Interviewer: The target is a cupin domain-containing protein from Flavobacteriales; cupins are known for their barrel of β-strands. The binder is an antibody Fv, a VH paired with a VL.
Target: MKVKKNPKTQLLSEGKVFKNLKMMAEANTIGPKHLSVEESVLVILKGKAVLKINDKEYALEVGETKIIPGGIEHYLEIIEDTEAIHIMPVDNKIKILIE
Starting binder: VH: EVQLQESGPSLVKPSQTLSLTCSVTGDSVSNRSWSWIRKFPGNKLEYMGYIRYNGDTYYHPSLKSRISITRDTSKNQYYLQLNSVTTEDTATYYCASFSGSVWGAGTTVTVSS VL: DIVLTQSPATLSVTPGDSVSLSCRASQSVIAFLHWYQQKSHESPRLLIKYATVLHSGIPSRFSGSGSGTDFTLSINSVETEDFGMYFCQQDLYETTTFGGGTKLEIK

Folding the sequences together gives this model.
Amino acid sequence: MKVKKNPKTQLLSEGKVFKNLKMMAEANTIGPKHLSVEESVLVILKGKAVLKINDKEYALEVGETKIIPGGIEHYLEIIEDTEAIHIMPVDNKIKILIE
Amino acid sequence: EVQLQESGPSLVKPSQTLSLTCSVTGDSVSNRSWSWIRKFPGNKLEYMGYIRYNGDTYYHPSLKSRISITRDTSKNQYYLQLNSVTTEDTATYYCASFSGSVWGAGTTVTVSS
Amino acid sequence: DIVLTQSPATLSVTPGDSVSLSCRASQSVIAFLHWYQQKSHESPRLLIKYATVLHSGIPSRFSGSGSGTDFTLSINSVETEDFGMYFCQQDLYETTTFGGGTKLEIK
């Protein structure tokens, strides 16, 4: 069982519509299951992760992007030390789901 | 430079509708998302809601049944309506940019008979 | 709703002292924690965004730290203009909430 651990998050830039966050996560960790109100974009800069949505898995490697739909429960499983950019609306909100 | 100024009544009777205007200068009201925030006696802040650059709104759940935030791009203003007020709605009301980087001066509204 | 508990409620200091103000969240807000200052008869002023990022125009004596549930606003060598109320705010979850505030006052 991989360790549950929140990724580190750092604001990179913020405009009128979008904010860009750097996400850094350690290998062999699992982020919290959650959903966001708005659609967002995840861009992998380094490492390898698996995005889990509705019992489906999406492997994400360097240079790959994924649109994460708003209102859909998901979480990340981190395979290698991963750095990513998460692009979202400035007013995006999340809901952490208790399991 | 973006500036915000609240206007509206300073006294409202219970059960009436509180209506406030925020006048925006230095940017178009449709270029950003804008918030209403209030400060109660005793220094407690409550985030009431916001209107997005595209006109969509988001409201605090406790207010959702009686709050409305709208805008008028031709006047470069956005508005707060709060229905069915009680004395518990007595507060200083602020308009602010969504990011919190710019605030109006605030307007104090008292709800009493 | 996420409760933000600020402590102490009041902090009395002499100008030149260095101080730390605490904000504790009832559950993790990751780094989505912001700090505001409000002086008497003024509007709130954004100091720190995303726990650690100093807002444009804010003096470097202000800094923020923490993540998850425990956050600190630090003022290195308090100046007379710094007295007033300090609020933390989280905006990660659907309902945005503020802490109850810390009053920084002259000893």
How does it sit?

Designer: Residues are counted straight along each chain, not by an antibody numbering scheme. VL covers much of the site. In CDR-L1, its Phe32 packs on the target's Leu21, and Ser28 hydrogen-bonds to Asn6. Tyr50 in CDR-L2 packs on the target's Leu11 and hydrogen-bonds to Lys19. In CDR-L3, Leu92 pairs backbone to backbone with the target's Ile94. On the VH side, Arg52 in CDR-H2 forms salt bridges with the target's Glu38 and Asp91, while Asp27 in CDR-H1 forms one with Lys16. Every structure and every binding effect we discuss is calculated; none has been measured in a laboratory.

Interviewer: Begin with VH Tyr50 to Arg plus VL Tyr93 to Trp. Is this variant a weaker or stronger partner for the target?

Designer: VH Tyr50, in CDR-H2, packs on the target's Asp91; VL Tyr93, in CDR-L3, packs on Ile94 and Ile96. The variant is predicted to be much weaker, so the starting design remains the reference. The model finds no placement it can trust, so there are no new contacts to read and no way to say which edit does the harm.

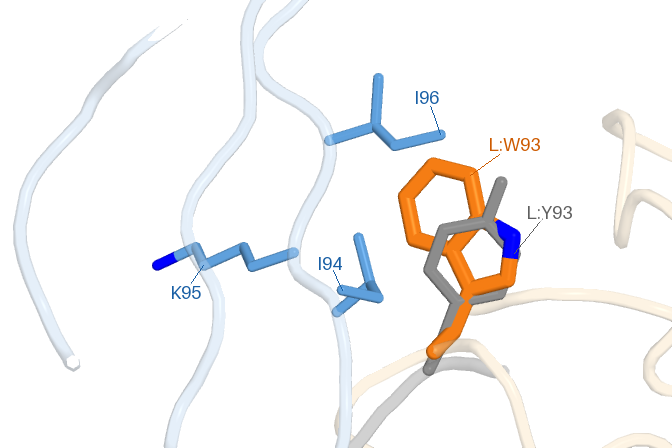
VL Tyr93 to Trp, with the old side chain in gray, the new one in orange, and the target's Ile94, Lys95 and Ile96 in blue. Only one of the repeated predictions is pictured each time, with dashes for its possible hydrogen bonds; a bond that most other predictions lack is treated as absent in the text.

Interviewer: Next, VH Phe98 to Leu and VL Tyr50 to Arg. Do they give better affinity than the reference has?

Designer: VH Phe98, in CDR-H3, packs on the target's Asp91. VL Tyr50 has its packing on Leu11 and its hydrogen bond to Lys19. No: predicted affinity is far poorer, and the reference stays. Again the placement is unreliable. One plausible factor is that Arg50 would bring a positive charge towards the target's positive Lys19, but the two edits can't be separated.

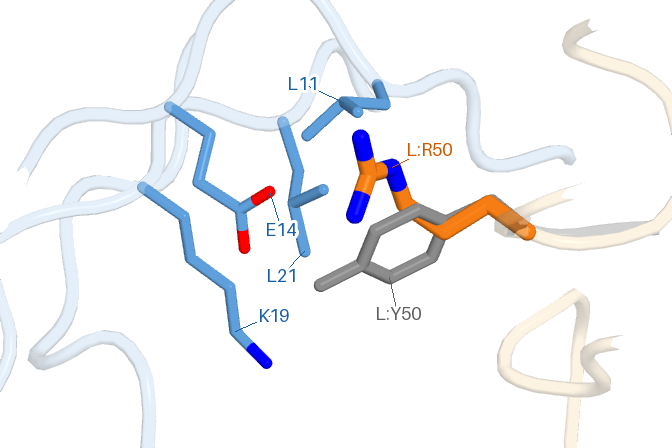
VL Tyr50 to Arg, laid onto the earlier design's pose, with the target's Leu11, Glu14, Lys19 and Leu21.

Interviewer: VH Ser99 to Thr, with VL Leu92 to Val. Is recognition of the target improved?

Designer: VH Ser99, in CDR-H3, has no steady contact with the target. VL Leu92 packs on the target's Ile94 and pairs with its backbone. Yes, recognition is predicted to improve, and this variant becomes the reference. Val92 keeps both contacts, Thr99 now packs on the target's Glu14, and VL Tyr50 also packs on Lys19. Thr's extra methyl group may help by adding contact surface, though the gain belongs to the pair.

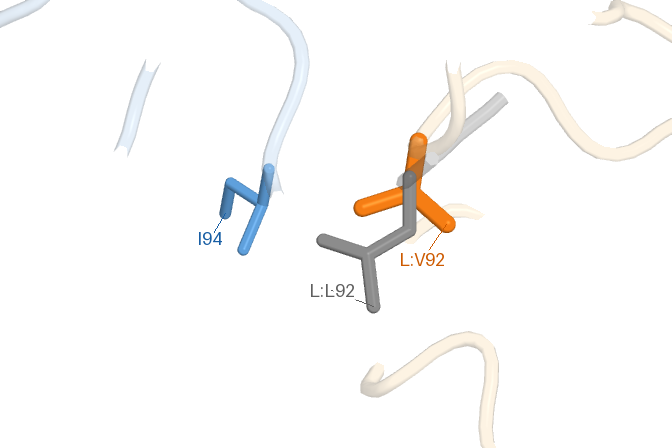
VL Leu92 to Val beside the target's Ile94.

Interviewer: Now VH Ser33 to His and VL Glu94 to Asn. True or false: the binder no longer binds the target as well as the reference?

Designer: VH Ser33, in CDR-H1, only grazes the target's Asp91, and VL Glu94, in CDR-L3, has a similarly faint contact with Lys93. False: the variant is predicted to bind far better, and it becomes the reference. The whole binder shifts. His33 packs on the target's Val37, Glu38 and Asp91, with a hydrogen bond to Glu38 and a backbone one to Asp91. VH Arg52 and Phe98 now pack on Val37. VH Asp27 loses its salt bridge with Lys16, but Arg32 also leaves that like-charged lysine. Asn94 touches the target only lightly. A polar His probably suits the acidic patch, but the shift makes credit hard to assign.

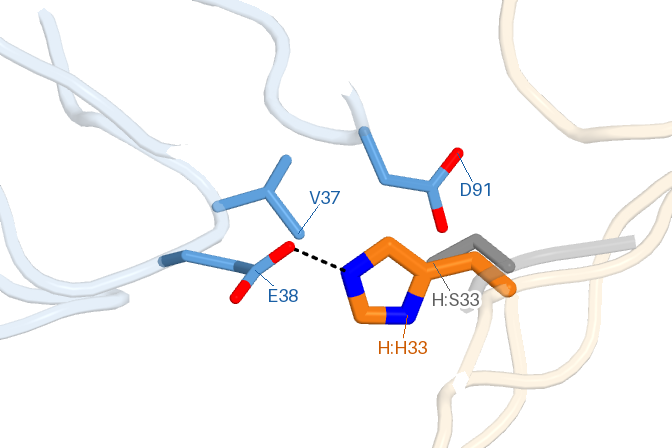
VH Ser33 to His near the target's Val37, Glu38 and Asp91, with the old binder laid onto the new pose.

Interviewer: VH His33 goes back to Ser, and VH Tyr53 to His comes with it. Is that a weaker or stronger partner?

Designer: His33 holds the contacts just described; Tyr53, in CDR-H2, has no steady contact. Stronger, by prediction, and this variant is the new reference. Ser33 keeps the backbone hydrogen bond to the target's Asp91 and packs there. His53 takes over at Glu38, packing and hydrogen-bonding, and VH Arg52 forms a salt bridge with Glu38 while giving up its bond to Val37's backbone. Perhaps a polar side chain serves Glu38 better from position 53, though the edits come together.

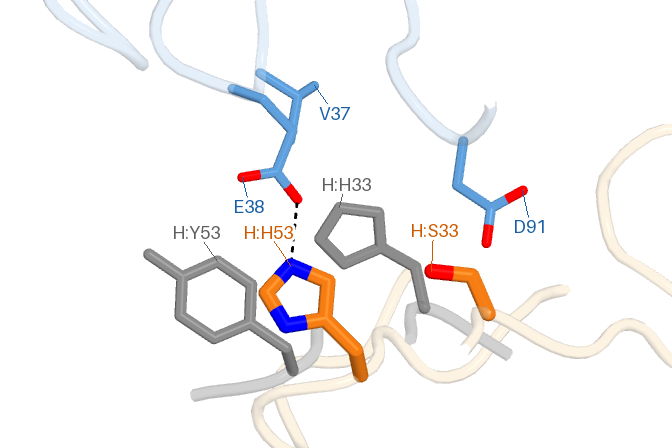
VH His33 to Ser and Tyr53 to His, with the target's Val37, Glu38 and Asp91.

Interviewer: VL Ser28 to Asp and VL Tyr50 to Val. Does the pair give better affinity than the reference?

Designer: Ser28, in CDR-L1, hydrogen-bonds to the target's Asn6. Tyr50 packs on Leu11 and Leu21 and hydrogen-bonds to Lys19. No, predicted affinity is about equal, so the reference stands. Asp28 keeps the bond to Asn6 and packs there too. Val50 keeps only Leu11. The gain at one position may offset the loss at the other, but that is a guess.

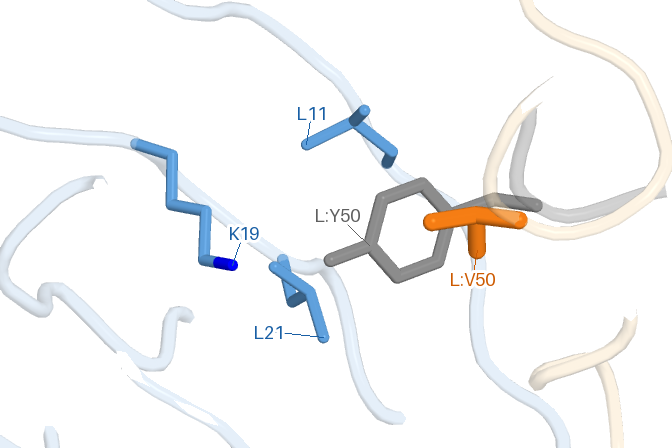
VL Tyr50 to Val by the target's Leu11, Lys19 and Leu21.

Interviewer: Two neighbours in CDR-L3: VL Tyr93 to Leu and VL Asn94 to Tyr. Is recognition improved?

Designer: Tyr93 packs on the target's Ile96 and Ile98 and makes a backbone hydrogen bond to Lys93; Asn94 hydrogen-bonds to Lys95. No, recognition is predicted to worsen greatly, and the reference is kept. Leu93 still packs on both isoleucines but lacks the backbone bond. Tyr94 swaps Lys95 for the backbone of Ile98. Those losses may contribute, yet they look small for so large a drop.

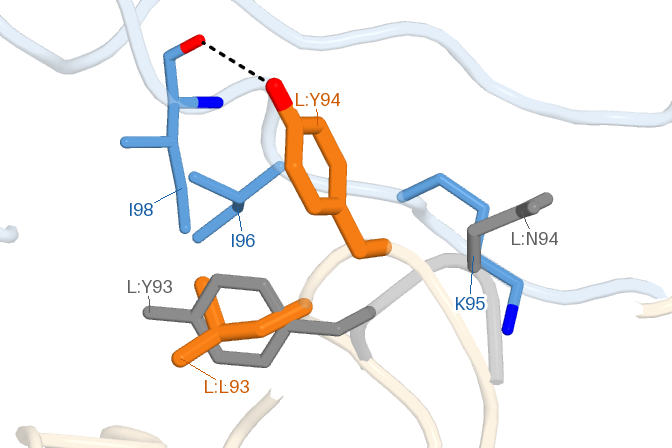
VL Tyr93 to Leu and Asn94 to Tyr, with the target's Lys95, Ile96 and Ile98.

Interviewer: VL Thr95 to Pro and VL Thr96 to Asp, also in CDR-L3. True or false: the binder no longer binds as well as the reference?

Designer: Thr95 has no steady contact, and Thr96 just brushes the target's Lys93. False; it is predicted to bind better, and it becomes the reference. Asp96 forms salt bridges with the target's Lys93 and Lys95, while Pro95 still touches nothing steadily. A negative charge between two lysines is the likeliest reason, though any effect of Pro95 on the loop is untested.

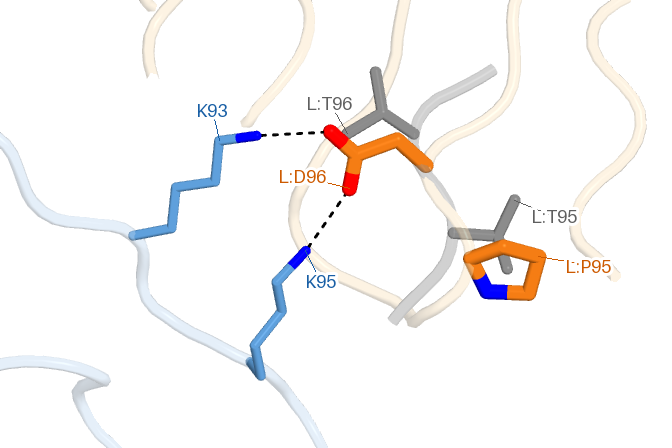
VL Thr96 to Asp and Thr95 to Pro, near the target's Lys93 and Lys95.

Interviewer: VH Thr99 to Phe with VL Tyr50 to Leu. Weaker or stronger?

Designer: Thr99 has only light contacts, spread from the target's Lys19 to Val90 through Lys93. Tyr50 has its leucines and Lys19. Weaker, the prediction says, so the reference stays. Phe99 makes a backbone hydrogen bond to Asp91, but VH Ser33 loses its own. Leu50 packs on Leu11 and Leu21 without the bond to Lys19. The Val50 variant also lacked that bond and held level, so its absence alone doesn't explain the result.

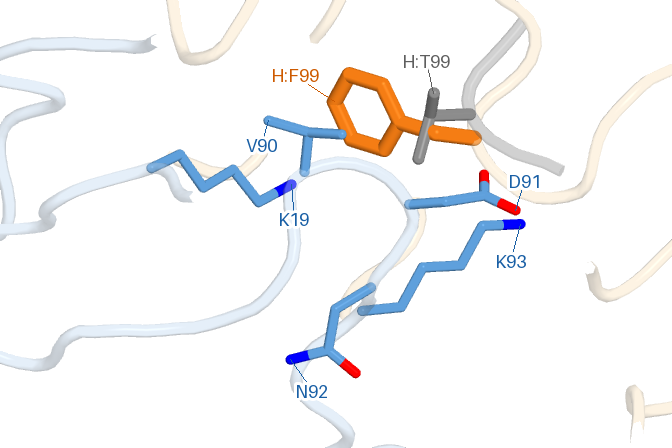
VH Thr99 to Phe around the target's Lys19, Val90, Asp91, Asn92 and Lys93.

Interviewer: VH Thr99 to Leu and VL Tyr93 to Phe. Do they give better affinity?

Designer: Thr99 has those same light contacts, and Tyr93 packs on the target's Ile96 and Ile98. No; affinity is predicted to be about equal, and the reference is unchanged. Leu99 packs on Lys93, while VH Phe98 loses Val37. Phe93 keeps both isoleucines, so Tyr's hydroxyl seems to matter little here.

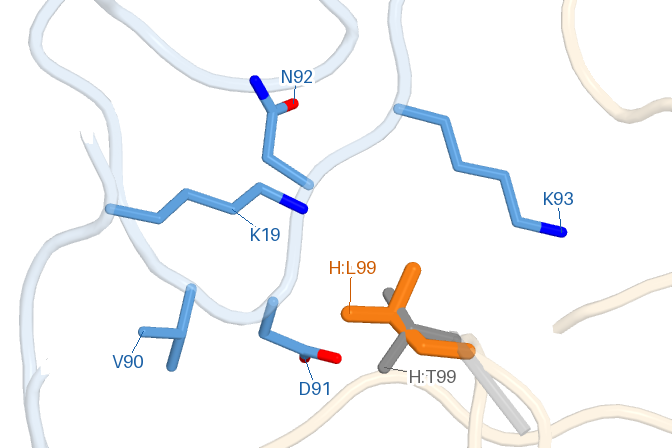
VH Thr99 to Leu around the target's Lys19, Val90, Asp91, Asn92 and Lys93.

Interviewer: VL Ala31 to Ser and VL Tyr93 to Val. Is recognition improved?

Designer: Ala31, in CDR-L1, packs on the target's Thr9; Tyr93 packs on Ile96 and Ile98. No; recognition is predicted to be essentially unaffected, so the reference holds. Ser31 hydrogen-bonds to Thr9's side chain and backbone, and VL Ile30 now packs there too. Val93 reaches only Ile98. New polar contacts may be making up for lost greasy ones.

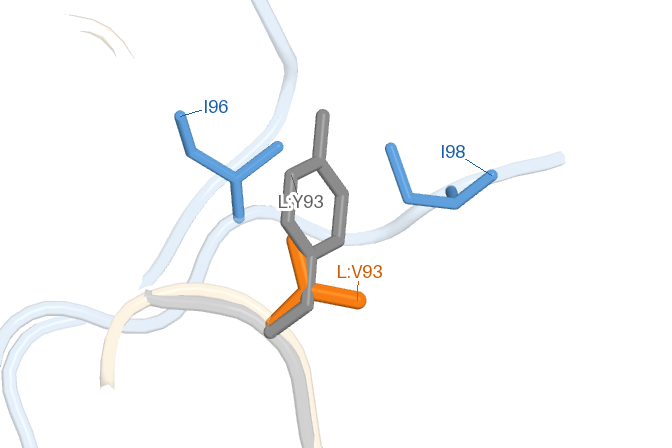
VL Tyr93 to Val near the target's Ile96 and Ile98.

Interviewer: VL Tyr50 to Gly and VL Asp96 to Asn. True or false: it no longer binds as well as the reference?

Designer: Tyr50 packs on the target's two leucines and bonds to Lys19; Asp96 has its salt bridges with Lys93 and Lys95. True: it is predicted to bind far less well, and the reference remains. Gly50 hardly meets Leu11, Asn96 keeps just a hydrogen bond to Lys93, and the binder shifts, costing VH His53 its bond to Glu38. Losing an aromatic side chain and a negative charge together is a reasonable explanation, but their shares are unknown.

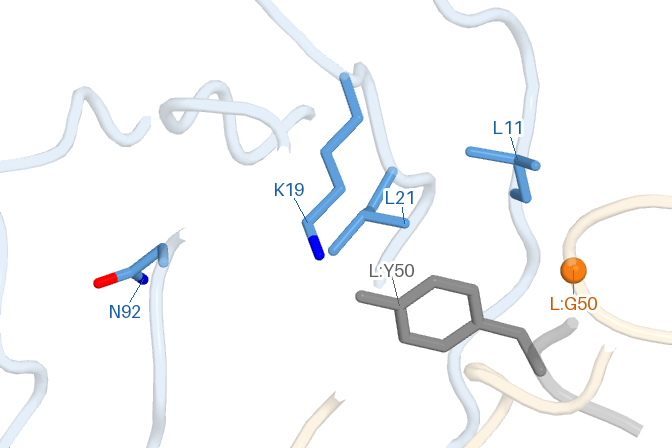
VL Tyr50 to Gly, with the target's Leu11, Lys19, Leu21 and Asn92.

Interviewer: VH His53 to Arg and VL Phe32 to Tyr. Weaker or stronger?

Designer: His53 packs on and hydrogen-bonds to the target's Glu38; Phe32 packs on Thr9, Leu21 and Ile94. Apparently neither, by prediction, and the reference stays. Arg53 packs on Glu38 and forms a salt bridge with it, and Tyr32 keeps all three of Phe's contacts. Both replacements preserve the character of what they replace.

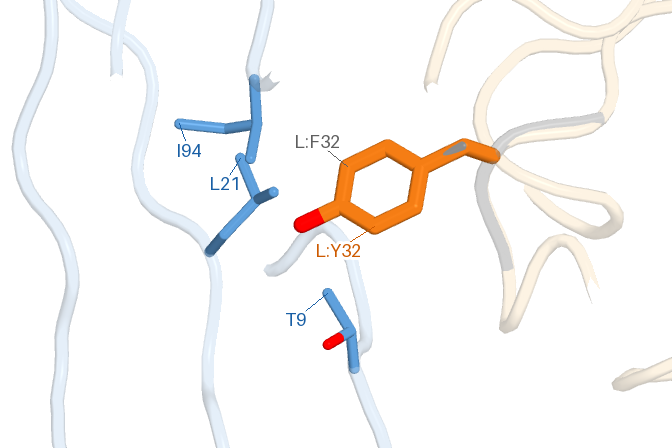
VL Phe32 to Tyr beside the target's Thr9, Leu21 and Ile94.

Interviewer: VH Arg32 to Ser and VL Phe32 to His. Better affinity than the reference?

Designer: VH Arg32, in CDR-H1, now barely reaches the target's Asp91. VL Phe32 has the three contacts just named. No, about equal affinity is predicted, and the reference is kept. Ser32 is as marginal as Arg was. His32 packs only on Ile94, so the contacts alone don't explain why nothing is lost.

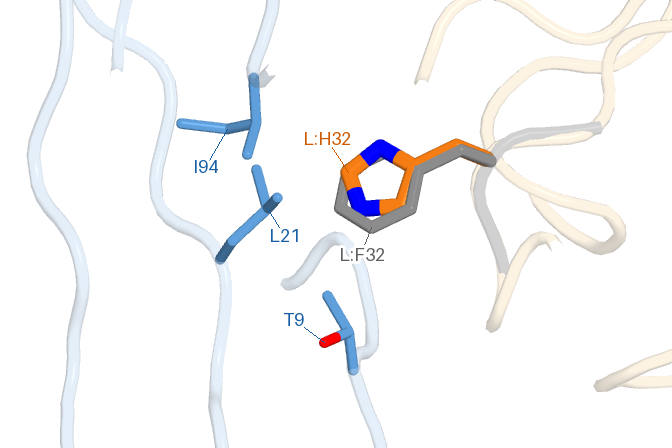
VL Phe32 to His beside the target's Thr9, Leu21 and Ile94.

Interviewer: VL Phe32 to Leu and VL Tyr93 to Gln. Is recognition improved?

Designer: Phe32 packs on the target's Thr9, Leu21 and Ile94, and Tyr93 on Ile96 and Ile98. No, recognition is predicted to worsen, and the reference stands. Leu32 only skims Ile94, Gln93 keeps Ile98 alone, and VL Ala31 loses Thr9. Less packing at both positions is the probable cause.

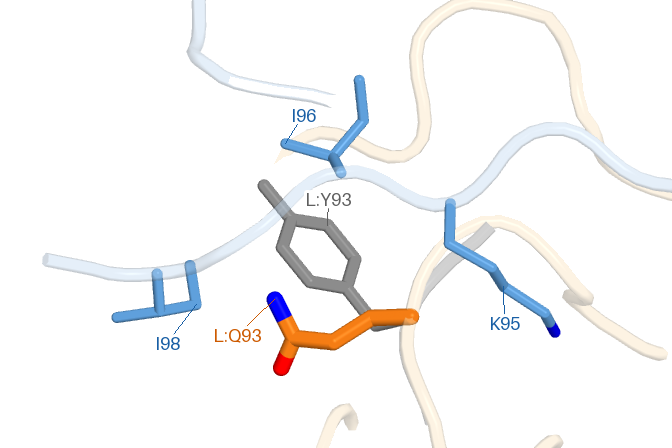
VL Tyr93 to Gln near the target's Lys95, Ile96 and Ile98.

Interviewer: So which design ends up best overall?

Designer: The one that took on VL Thr95 to Pro and Thr96 to Asp. Against the start it also carries VH Tyr53 to His and Ser99 to Thr, and VL Leu92 to Val and Glu94 to Asn. It is predicted to bind far better than the starting design.
Final binder: VH: EVQLQESGPSLVKPSQTLSLTCSVTGDSVSNRSWSWIRKFPGNKLEYMGYIRHNGDTYYHPSLKSRISITRDTSKNQYYLQLNSVTTEDTATYYCASFTGSVWGAGTTVTVSS VL: DIVLTQSPATLSVTPGDSVSLSCRASQSVIAFLHWYQQKSHESPRLLIKYATVLHSGIPSRFSGSGSGTDFTLSINSVETEDFGMYFCQQDVYNPDTFGGGTKLEIK

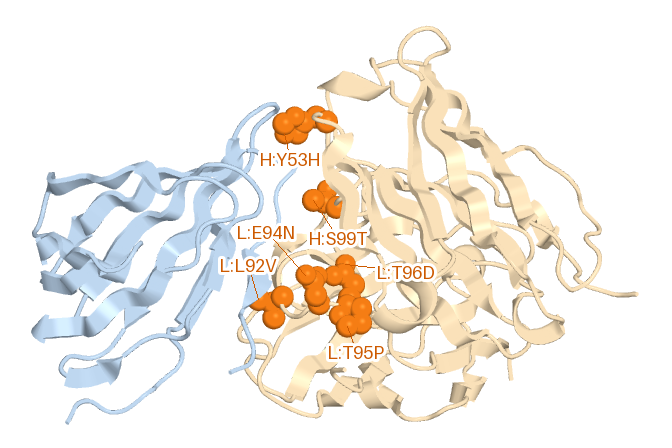
The whole final complex, target pale blue and binder pale orange, with the side chains that differ from the start as orange spheres.

Interviewer: What does this target want from a binder?

Designer: The predictions favor matching charge at two places. The target's Glu38 is met by VH Arg52 and by a polar or positive residue at VH 53, where His and Arg look equivalent. Its Lys93 and Lys95 favor an acid at VL 96; Asn there appears only in a variant that falls badly, alongside another edit.

Between those charges, the site wants packing. VL 32 does best with a ring: Phe, Tyr and His come out level, while Leu appears in a weaker pair. At VL 50, Tyr covers Leu11 and Leu21 and reaches Lys19. Val is tolerated in one pairing, but Leu, Gly and Arg all sit in losing ones. At VL 93, Tyr, Phe and Val serve the isoleucines, whereas Trp, Leu and Gln occur only in losing pairs. VL 92 needs a residue such as Val that packs while its backbone pairs with the strand.

Small residues suffice at VH 33, where Ser bonds through its backbone to Asp91, and at VH 99, where Thr works, Leu holds level and Phe sits in a weaker pair. Keep VH Tyr50 and Phe98, with some doubt, since each was changed only once and in company. Above all, avoid placing positive charge near Lys19 or stripping side chains from the leucine patch.